Client: The target is a putative globin from Halieaceae, possibly one domain of a larger protein: MQQSFDEIFSASYERVLGAGAYNEPLIAGFYDRFLASSTEIADRFRNTDMSRQMTMLHDSLQTLVDFNRQRRLSPQMSRLATVHARKGHDIRPELYGLWLDALLATVAETDPDWSDDVELAWRLTLAPGIAYLQYGYEAN

The starting binder is an antibody Fv: VH: QVQLVQSGAEVKKPGASVKVSCKAFGYTLTDYQLHWVRQAPGQGLEWVGWINPADGVTNYAQKFQGRVTMTRDTSISTAYMELSRLRSDDTAVYYCARYNYVTQTFRIWGQGTMVTVSS VL: DIQMTQSPSSVSASVGDRVTIACRASESIDNYLNWYQQRPGKAPQLLIYAASTLQSGVPSRFSGSGSGTDFTLTINSLQPEDFATYYCQQGDDLSATFGGGTKLEIK

This is the structural model for those sequences.
């Protein structure tokens, strides 16, 4: 019996984040990789309160997962799009690739059952939210 | 087992160049920024500069501008620091150290490479 | 550039003593201050980060305090392995500036 990608994702998410619990080592490992992925990104985070950023990532992941499952906007998702747009933190659409790669590298090191199917499940689950954030960058 | 392993001791004459290597084990070199720090005998720690292995961007302390070059070869998980036009006061142990952005710390250090500059 | 000044440059103490080491930054670095221990012939090892947070595996006899420009490292009940050189280091920017060091010697 084959699992769906939703089932594969949910199992991996439970293994690494435990029913949405805050996982500081995973989130810290993500930011270490993300900030190292580009000196430009590192410069943007200079003088940033990293403990606040880690909390915001935790909440953002939940928002992106919920967006994929509900297939409609929430106040949380709209706020996330505004914060990342040109007028917010100016997160250009091309930076989401580096963001996603850093996240998946961190999950891969954390998840004992990591596989190509798990990677694809994560990518599929996060893709709608990332596309929405990329689309909203210019927000005319 | 995350570790940084550096090349062996070097003895050089004034005016020569030295290239110290720092090989990463147990992690992907491009995941972390790498710094170089030196220590002359009986002296304190002196920052030389950093390289971001992911994009090759470098930043050097003003004292070393024009004499130091930091590079990396990601295919063999190795970073390099080359110091040219060596002087006797460049005699020091040279360390590579991995930078953690979130804590803003150096938790992983290489074992150090002694560079001796003498006539 | 942020300058880091440590005092004293050396201190003589006995096993069991309490020692304090001071570090001052030339401008405010909030709590972005780290402490390292270096034993002879070895690379530095992180002891404390964010001014007061002990690195995993560091004995509780070590403690750090301070914010802004003035910081202290305290070692309670010195042990033989604590005789080493201690460095503060500002983590406020990437130009990792170290203090001049404090050599802790056995009396």
């Amino acid at each position: 019996m084959q699992q769906s990608f939703d089932e594969i994702f949910s199992a991996s998410y439970e293994r690494v984040l435990g029913a949405g619990a805050y996982n500081e080592p995973l989130i810290a490992g993500f930011y270490d990789r993300f900030l190292a992925s580009s000196t430009e990104i590192a410069d943007r985070f200079r003088n940033t309160d990293m403990s606040r950023q880690m909390t915001m990532l935790h909440d953002s992941l939940q928002t992106l997962v919920d967006f994929n499952r509900q297939r409609r906007l929430s106040p949380q998702m709209s706020r996330l799009a505004t914060v990342h747009a040109r007028k917010g933190h100016d997160i250009r659409p091309e930076l989401y690739g580096l963001w996603l790669d850093a996240l998946l590298a961190t999950v891969a090191e954390t998840d004992p059952d990591w596989s190509d199917d798990v990677e694809l499940a994560w990518r599929l689950t996060l893709a709608p939210g990332i596309a929405y954030l990329q689309y909203g960058y210019e927000a005319n | 087992q995350v570790q940084l392993v550096q090349s062996g001791a070097e003895v050089k004459k004034p005016g020569a160049s030295v290239k110290v290597s720092c090989k990463a084990f147990g992690y992907t070199l491009t995941d972390y920024q790498l710094h170089w720090v030196r220590q002359a005998p009986g002296q304190g720690l002196e920052w030389v500069g950093w390289i971001n292995p992911a994009d090759g961007v470098t930043n050097y302390a003003q004292k070393f501008q024009g004499r130091v070059t930091m590079t990396r070869d990601t295919s063999i998980s190795t970073a390099y620091m080359e110091l040219s036009r060596l002087r006797s006061d460049d005699t020091a142990v040279y360390y590579c150290a991995r930078y953690n952005y979130v804590t803003q710390t150096f938790r992983i250090w290489g074992q150090g490479t002694m560079v001796t500059v003498s006539s | 550039d942020i300058q880091m000044t440590q005092s004293p440059s050396s201190v003589s103490a006995s096993v069991g003593d309490r020692v304090t080491i001071a570090c001052r930054a030339s401008e405010s670095i909030d709590n972005y201050l780290n402490w390292y221990q270096q034993r002879p012939g070895k690379a530095p090892q992180l002891l404390i980060y964010a001014a007061s947070t002990l690195q995993s595996g560091v004995p509780s006899r070590f403690s750090g305090s301070g914010s802004g420009t003035d910081f202290t490292l305290t070692i309670n009940s010195l042990q033989p392995e604590d005789f080493a050189t201690y460095y503060c280091q500002q983590g406020d920017d990437l130009s990792a500036t170290f203090g001049g060091g404090t050599k802790l010697e056995i009396k």

Where is the site?

Consultant: On a mostly helical surface that includes Asp32, Arg33, Ala36, Thr39 and Arg46. Target residues carry no prefix, while H: and L: mark the binder's heavy and light chains, each numbered sequentially. All structures and binding changes here are computed, not measured.

Client: True or false: the first round's edit, H:N52V, would cost the binder some binding.

Consultant: True, binding is predicted to drop. H:Asn52, in CDR-H2, hydrogen-bonds to Thr39 and the backbone of Ala36. Valine's side chain cannot do that, and the variant has no reliable placement. The start remains the running best.

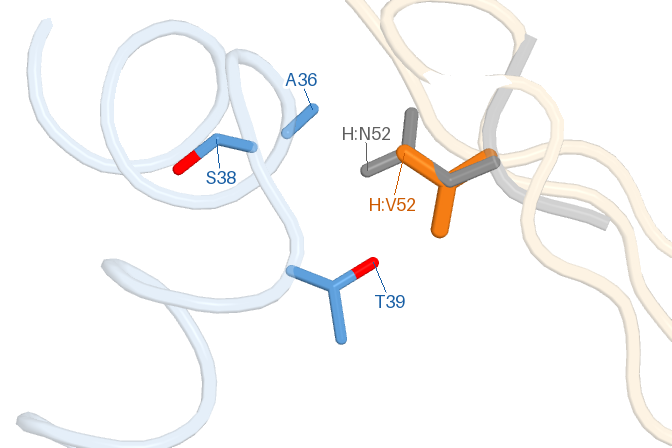
H:N52V beside Ala36, Ser38 and Thr39, with the old side chain gray, the new one orange and target residues blue. Here and below, any dashes link polar atoms that lie close in one sampled model; some don't hold up in repeat predictions, and the text doesn't count them.

Client: Imagine a version differing from the running best only by H:A54F. How would its affinity compare?

Consultant: Much lower, by prediction. H:Ala54, also in CDR-H2, rests against Ser37. With phenylalanine the binding arrangement becomes uncertain, perhaps because the ring lacks room. Alanine stays.

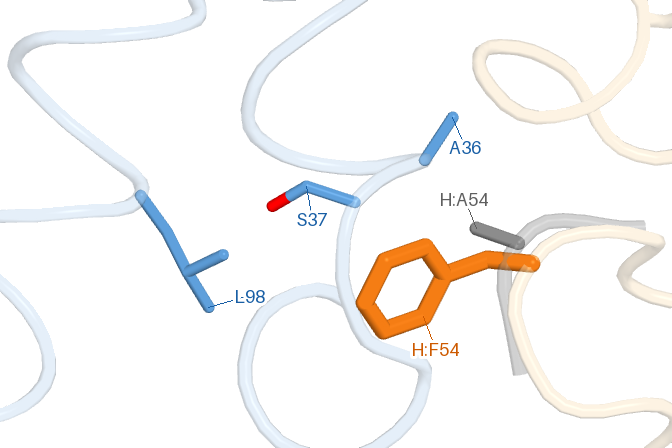
H:A54F overlaid on the earlier pose, near Ala36, Ser37 and Leu98.

Client: After H:N100E with H:Y101F, does the binder bind more or less avidly?

Consultant: Far less avidly, the prediction suggests, so neither is kept. In CDR-H3, H:Asn100 hydrogen-bonds to Asp32, while H:Tyr101 bonds to it through the backbone and lies against Leu35, Ala36 and Ala42. No dependable complex emerges for the variant. Glutamate may repel Asp32, but that cannot be separated from losing the tyrosine hydroxyl.

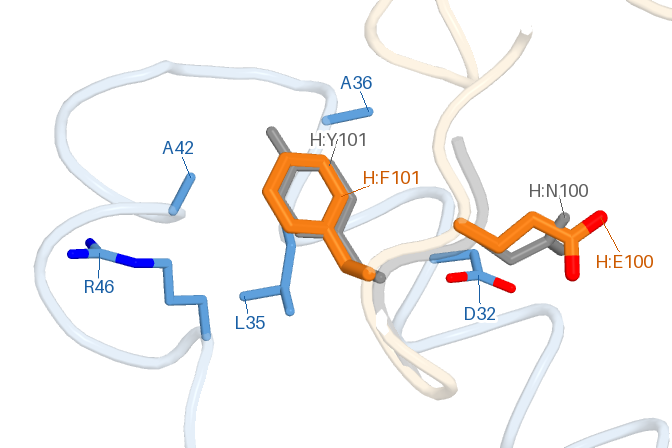
H:N100E and H:Y101F with Asp32, Leu35, Ala36, Ala42 and Arg46.

Client: Would a variant with H:D31H and H:V57I bind weaker than the running best, or stronger?

Consultant: Stronger, as modelled, and both carry forward. In CDR-H1, H:Asp31 forms a salt bridge with Arg33 but sits near the like-charged Glu109. Histidine touches and hydrogen-bonds to Arg33, presumably without that repulsion. In CDR-H2, H:Ile57 leans on Thr39 as valine does. This round cannot divide the credit.

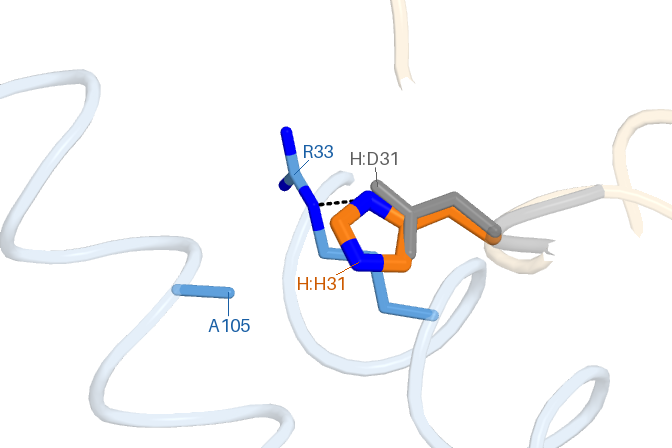
H:D31H beside Arg33 and Ala105.

Client: How would you describe the impact of H:Q33L on binding?

Consultant: Positive, by prediction. H:Gln33 in CDR-H1 only grazes Ala36, whereas leucine settles against it, plausibly a better partner for alanine's nonpolar methyl group. The edit joins the running best.

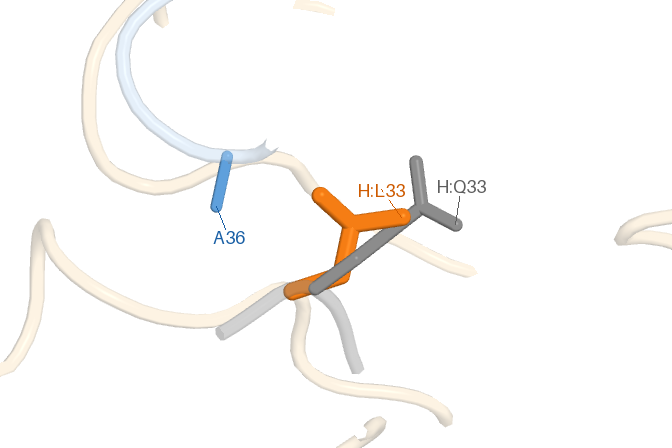
H:Q33L beside Ala36.

Client: True or false: H:H31W with H:N52L would cost some binding.

Consultant: True, and the predicted loss is large, so both are dropped. The running best has H:His31 against Arg33 and H:Asn52 bonded to Ala36 and Thr39; the variant cannot be placed with confidence. Losing asparagine's polar group is a plausible cause, though bulky tryptophan may contribute.

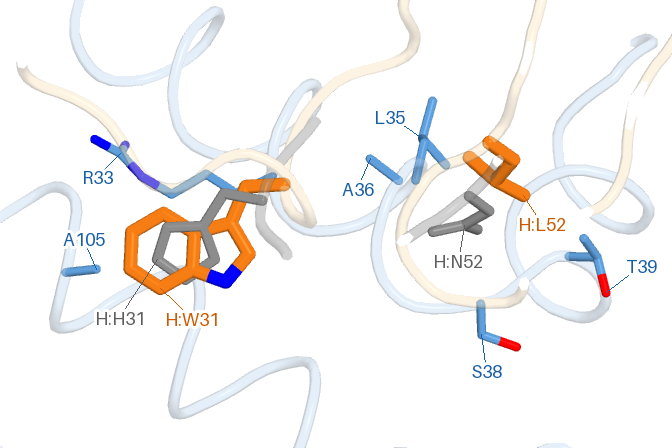
H:H31W and H:N52L with target residues including Arg33, Ala36 and Thr39.

Client: Imagine the running best with only H:H31D changed. How would its affinity compare?

Consultant: Lower in the prediction, so histidine stays. Aspartate restores the salt bridge to Arg33, yet H:Leu33 loses its contact with Ala36. This isolates a preference for histidine here, and suggests that a salt bridge need not pay off when neighboring packing suffers.

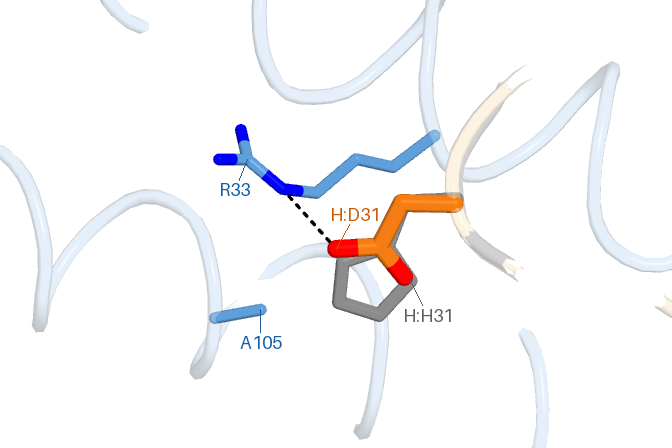
H:H31D beside Arg33 and Ala105.

Client: After H:D55L, is binding more or less avid?

Consultant: Far less avid, as computed. H:Asp55 in CDR-H2 hydrogen-bonds to the backbone and side chain of Thr39. Leucine has no side-chain oxygen to accept such bonds, which may explain why no trustworthy pose appears. Aspartate stays.

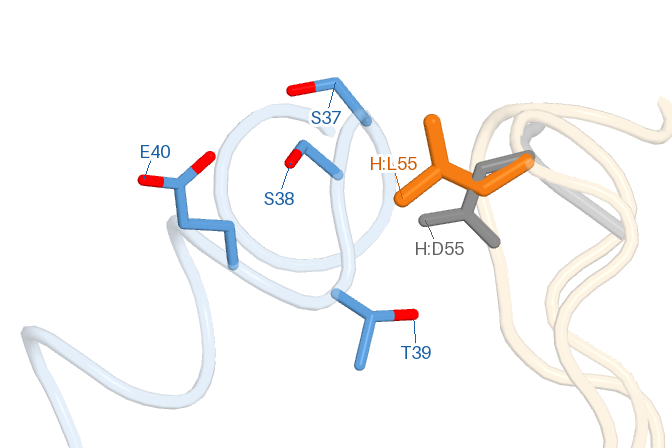
H:D55L overlaid on the earlier pose, near Ser37, Ser38, Thr39 and Glu40.

Client: Would the H:Y101T variant bind weaker or stronger?

Consultant: Much weaker is the prediction, with the complex left uncertain. Threonine is probably too short to cover Leu35, Ala36 and Ala42 as the tyrosine ring does. H:Tyr101 is retained.

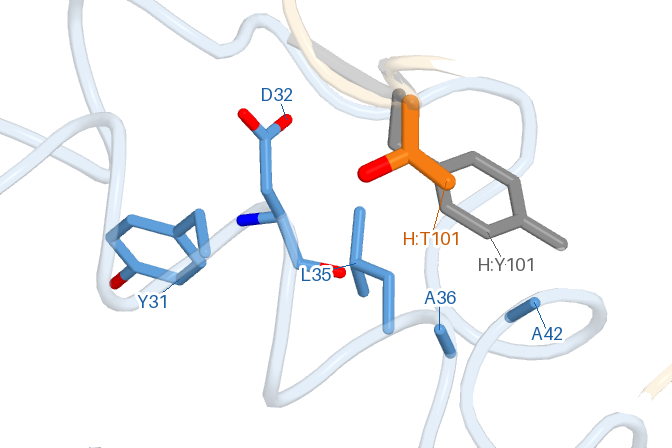
H:Y101T overlaid on the earlier pose, near Tyr31, Asp32, Leu35, Ala36 and Ala42.

Client: How would you describe the impact of H:Q104R?

Consultant: Positive for modelled binding, and it carries forward. H:Gln104 in CDR-H3 has no lasting target contact; arginine just brushes Arg46, while H:Leu33 comes away from Ala36. These contacts do not explain the gain.

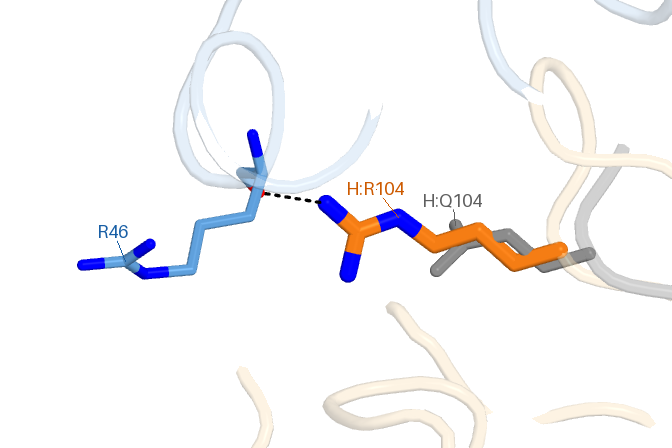
H:Q104R beside Arg46.

Client: True or false: H:N52V, now made on this running best, would cost binding.

Consultant: True, with a large predicted loss. Valine merely skims Ala36 and Thr39, where asparagine hydrogen-bonds to them. H:Leu33 regains its packing against Ala36, but that apparently cannot replace the polar contacts. Asparagine stays.

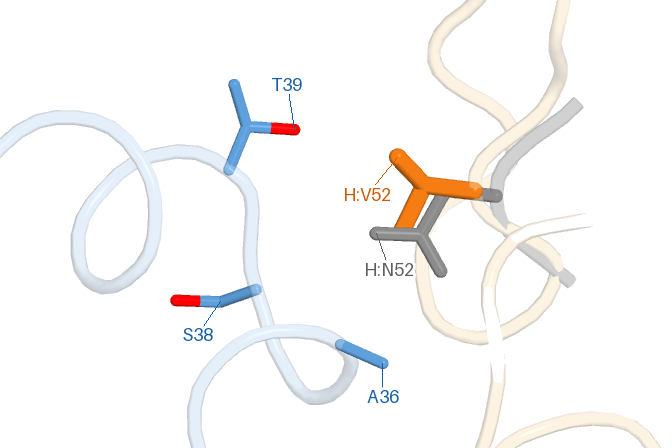
H:N52V beside Ala36, Ser38 and Thr39.

Client: Imagine a version differing only by H:N100Y. How would its affinity compare?

Consultant: Higher, by prediction, making it the running best. Tyrosine keeps asparagine's packing against Asp32 but gives up the hydrogen bond. Meanwhile H:Tyr32 gains contact with Arg33, and H:His31 loses its hydrogen bond to that residue. Better packing may outweigh the lost bonds.

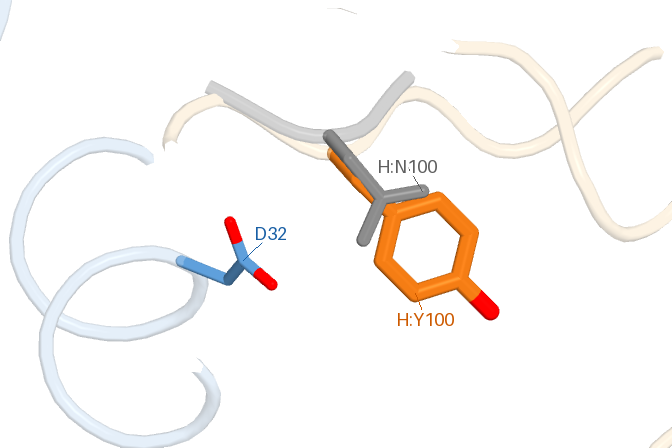
H:N100Y beside Asp32.

Client: After H:I57V with H:R104L, does it bind more or less avidly?

Consultant: Less avidly, it seems from the prediction, so neither is adopted. H:Val57 still rests on Thr39, while H:Leu104 loses arginine's faint touch on Arg46 and finds no steady partner. These small changes do not reveal which edit is responsible.

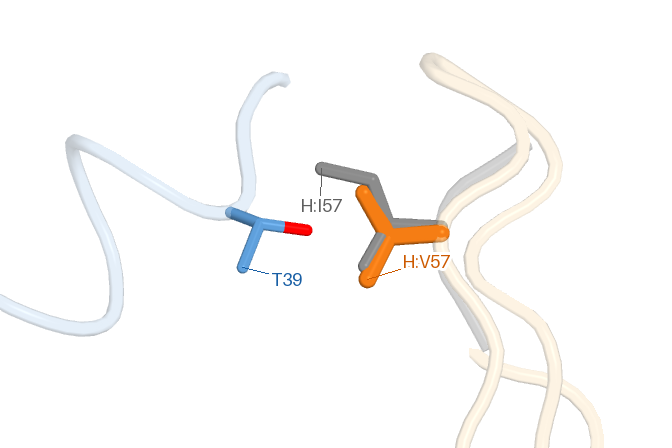
H:I57V beside Thr39.

Client: Would the H:Y100D variant bind weaker than the running best, or stronger?

Consultant: Far weaker, as modelled, and without a settled pose. The edit removes the ring lying against Asp32 and puts a negative charge in its place, which probably repels that acid. Tyrosine stays.

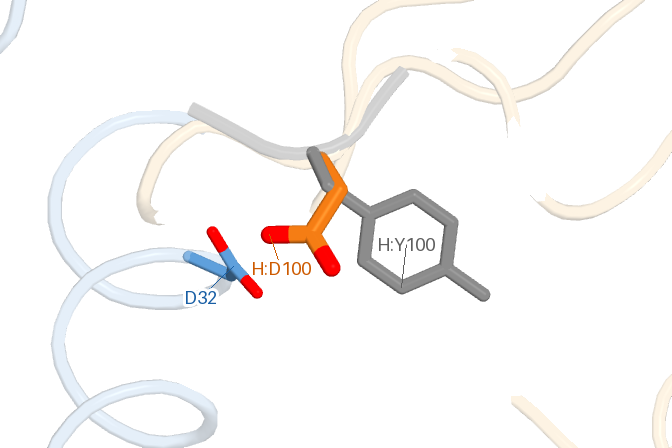
H:Y100D overlaid on the earlier pose, beside Asp32.

Client: And how would you describe the impact of H:Y100E?

Consultant: Negative for predicted binding, though less severe than aspartate. In place of tyrosine's packing, glutamate brings its charge close to Asp32, again suggesting repulsion. H:His31 recovers its hydrogen bond to Arg33, but H:Tyr32 loses contact there. The running best stands.

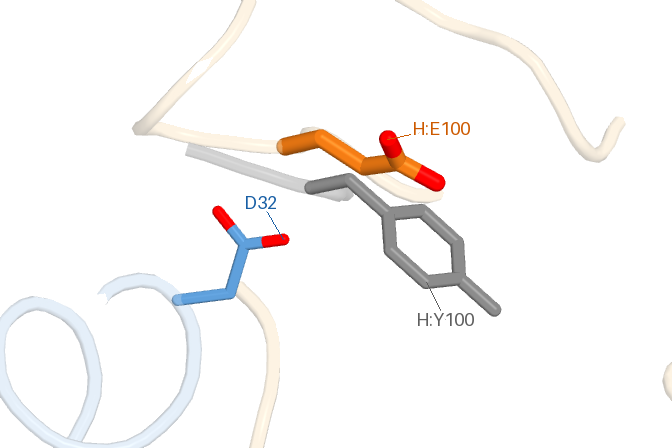
H:Y100E beside Asp32.

Client: True or false: H:N52E with H:V102H would cost some binding.

Consultant: True, computed binding falls, and neither is kept. H:Glu52 touches Ala36 but lacks asparagine's hydrogen bonds. In CDR-H3, H:His102 preserves valine's packing against Ala28, Tyr31 and Asp32 and its backbone bond to Asp32, adding contact with Met50 and a side-chain bond to Asp32. H:Tyr101 also reaches Tyr31 and Arg46, and H:Arg104 bonds to Asn47, while H:Tyr32 leaves Arg33. Losing H:Asn52 may outweigh the additions, but the histidine's own effect is unknown.

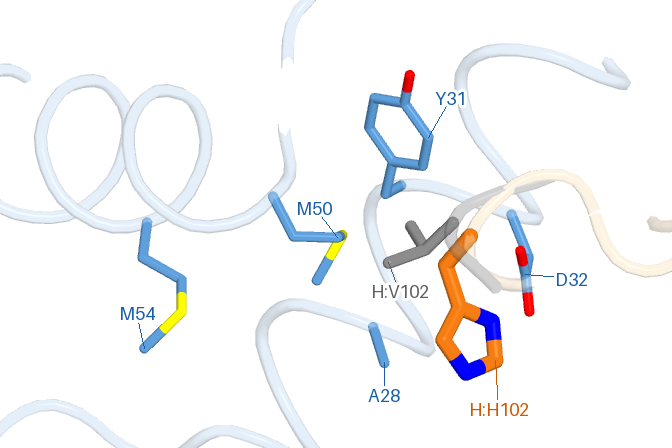
H:V102H among Ala28, Tyr31, Asp32, Met50 and Met54.

Client: Imagine changing only H:I57D. How would affinity compare?

Consultant: It is predicted to be lower, so isoleucine stays. Aspartate keeps the contact with Thr39 and adds a hydrogen bond, but H:Tyr32 loses its packing against Arg33. The new bond may not repay the cost of drawing a charged group out of water.

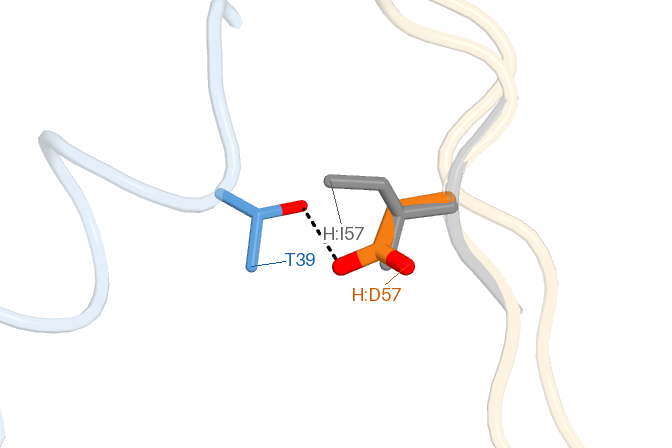
H:I57D beside Thr39.

Client: Which design is best overall?

Consultant: The one carrying H:D31H, H:Q33L, H:V57I, H:N100Y and H:Q104R: VH: QVQLVQSGAEVKKPGASVKVSCKAFGYTLTHYLLHWVRQAPGQGLEWVGWINPADGITNYAQKFQGRVTMTRDTSISTAYMELSRLRSDDTAVYYCARYYYVTRTFRIWGQGTMVTVSS VL: DIQMTQSPSSVSASVGDRVTIACRASESIDNYLNWYQQRPGKAPQLLIYAASTLQSGVPSRFSGSGSGTDFTLTINSLQPEDFATYYCQQGDDLSATFGGGTKLEIK

It is predicted to bind far better than the start, through a confidently modelled interface carried by the heavy chain.

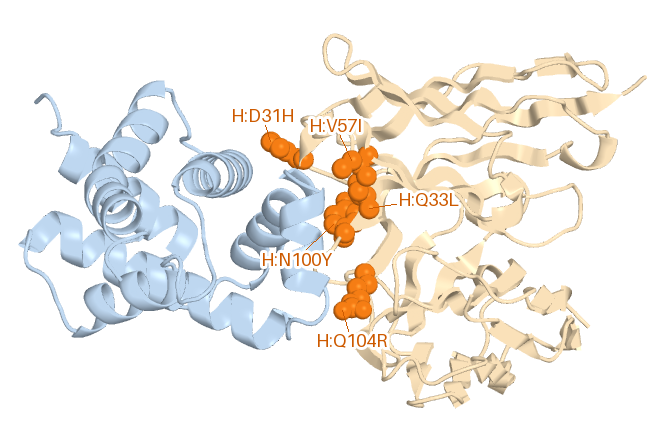
The whole final complex, with the target pale blue, the binder pale orange and side chains that differ from the start as orange spheres.

Client: So what does this target want from a binder?

Consultant: The predictions favor short polar side chains in CDR-H2: H:Asn52 bonding to Ala36 and Thr39, and H:Asp55 to Thr39. Beside them, they favor a small H:Ala54 against Ser37 and a nonpolar H:Ile57 against Thr39.

In CDR-H3, they favor aromatic rings, with H:Tyr100 on Asp32 and H:Tyr101 across Leu35, Ala36 and Ala42. H:Val102 covers Ala28 and Tyr31, and its backbone joins that of H:Tyr101 in bonding to Asp32. In CDR-H1, H:His31 and H:Tyr32 meet Arg33. H:Leu33 and H:Arg104 each help when introduced, though neither holds a firm contact in the final complex.

The predictions argue against acids at heavy-chain positions 31, 57 and 100, a bulky ring replacing H:Ala54, a small side chain replacing H:Tyr101, and hydrophobic substitutes for H:Asn52 or H:Asp55.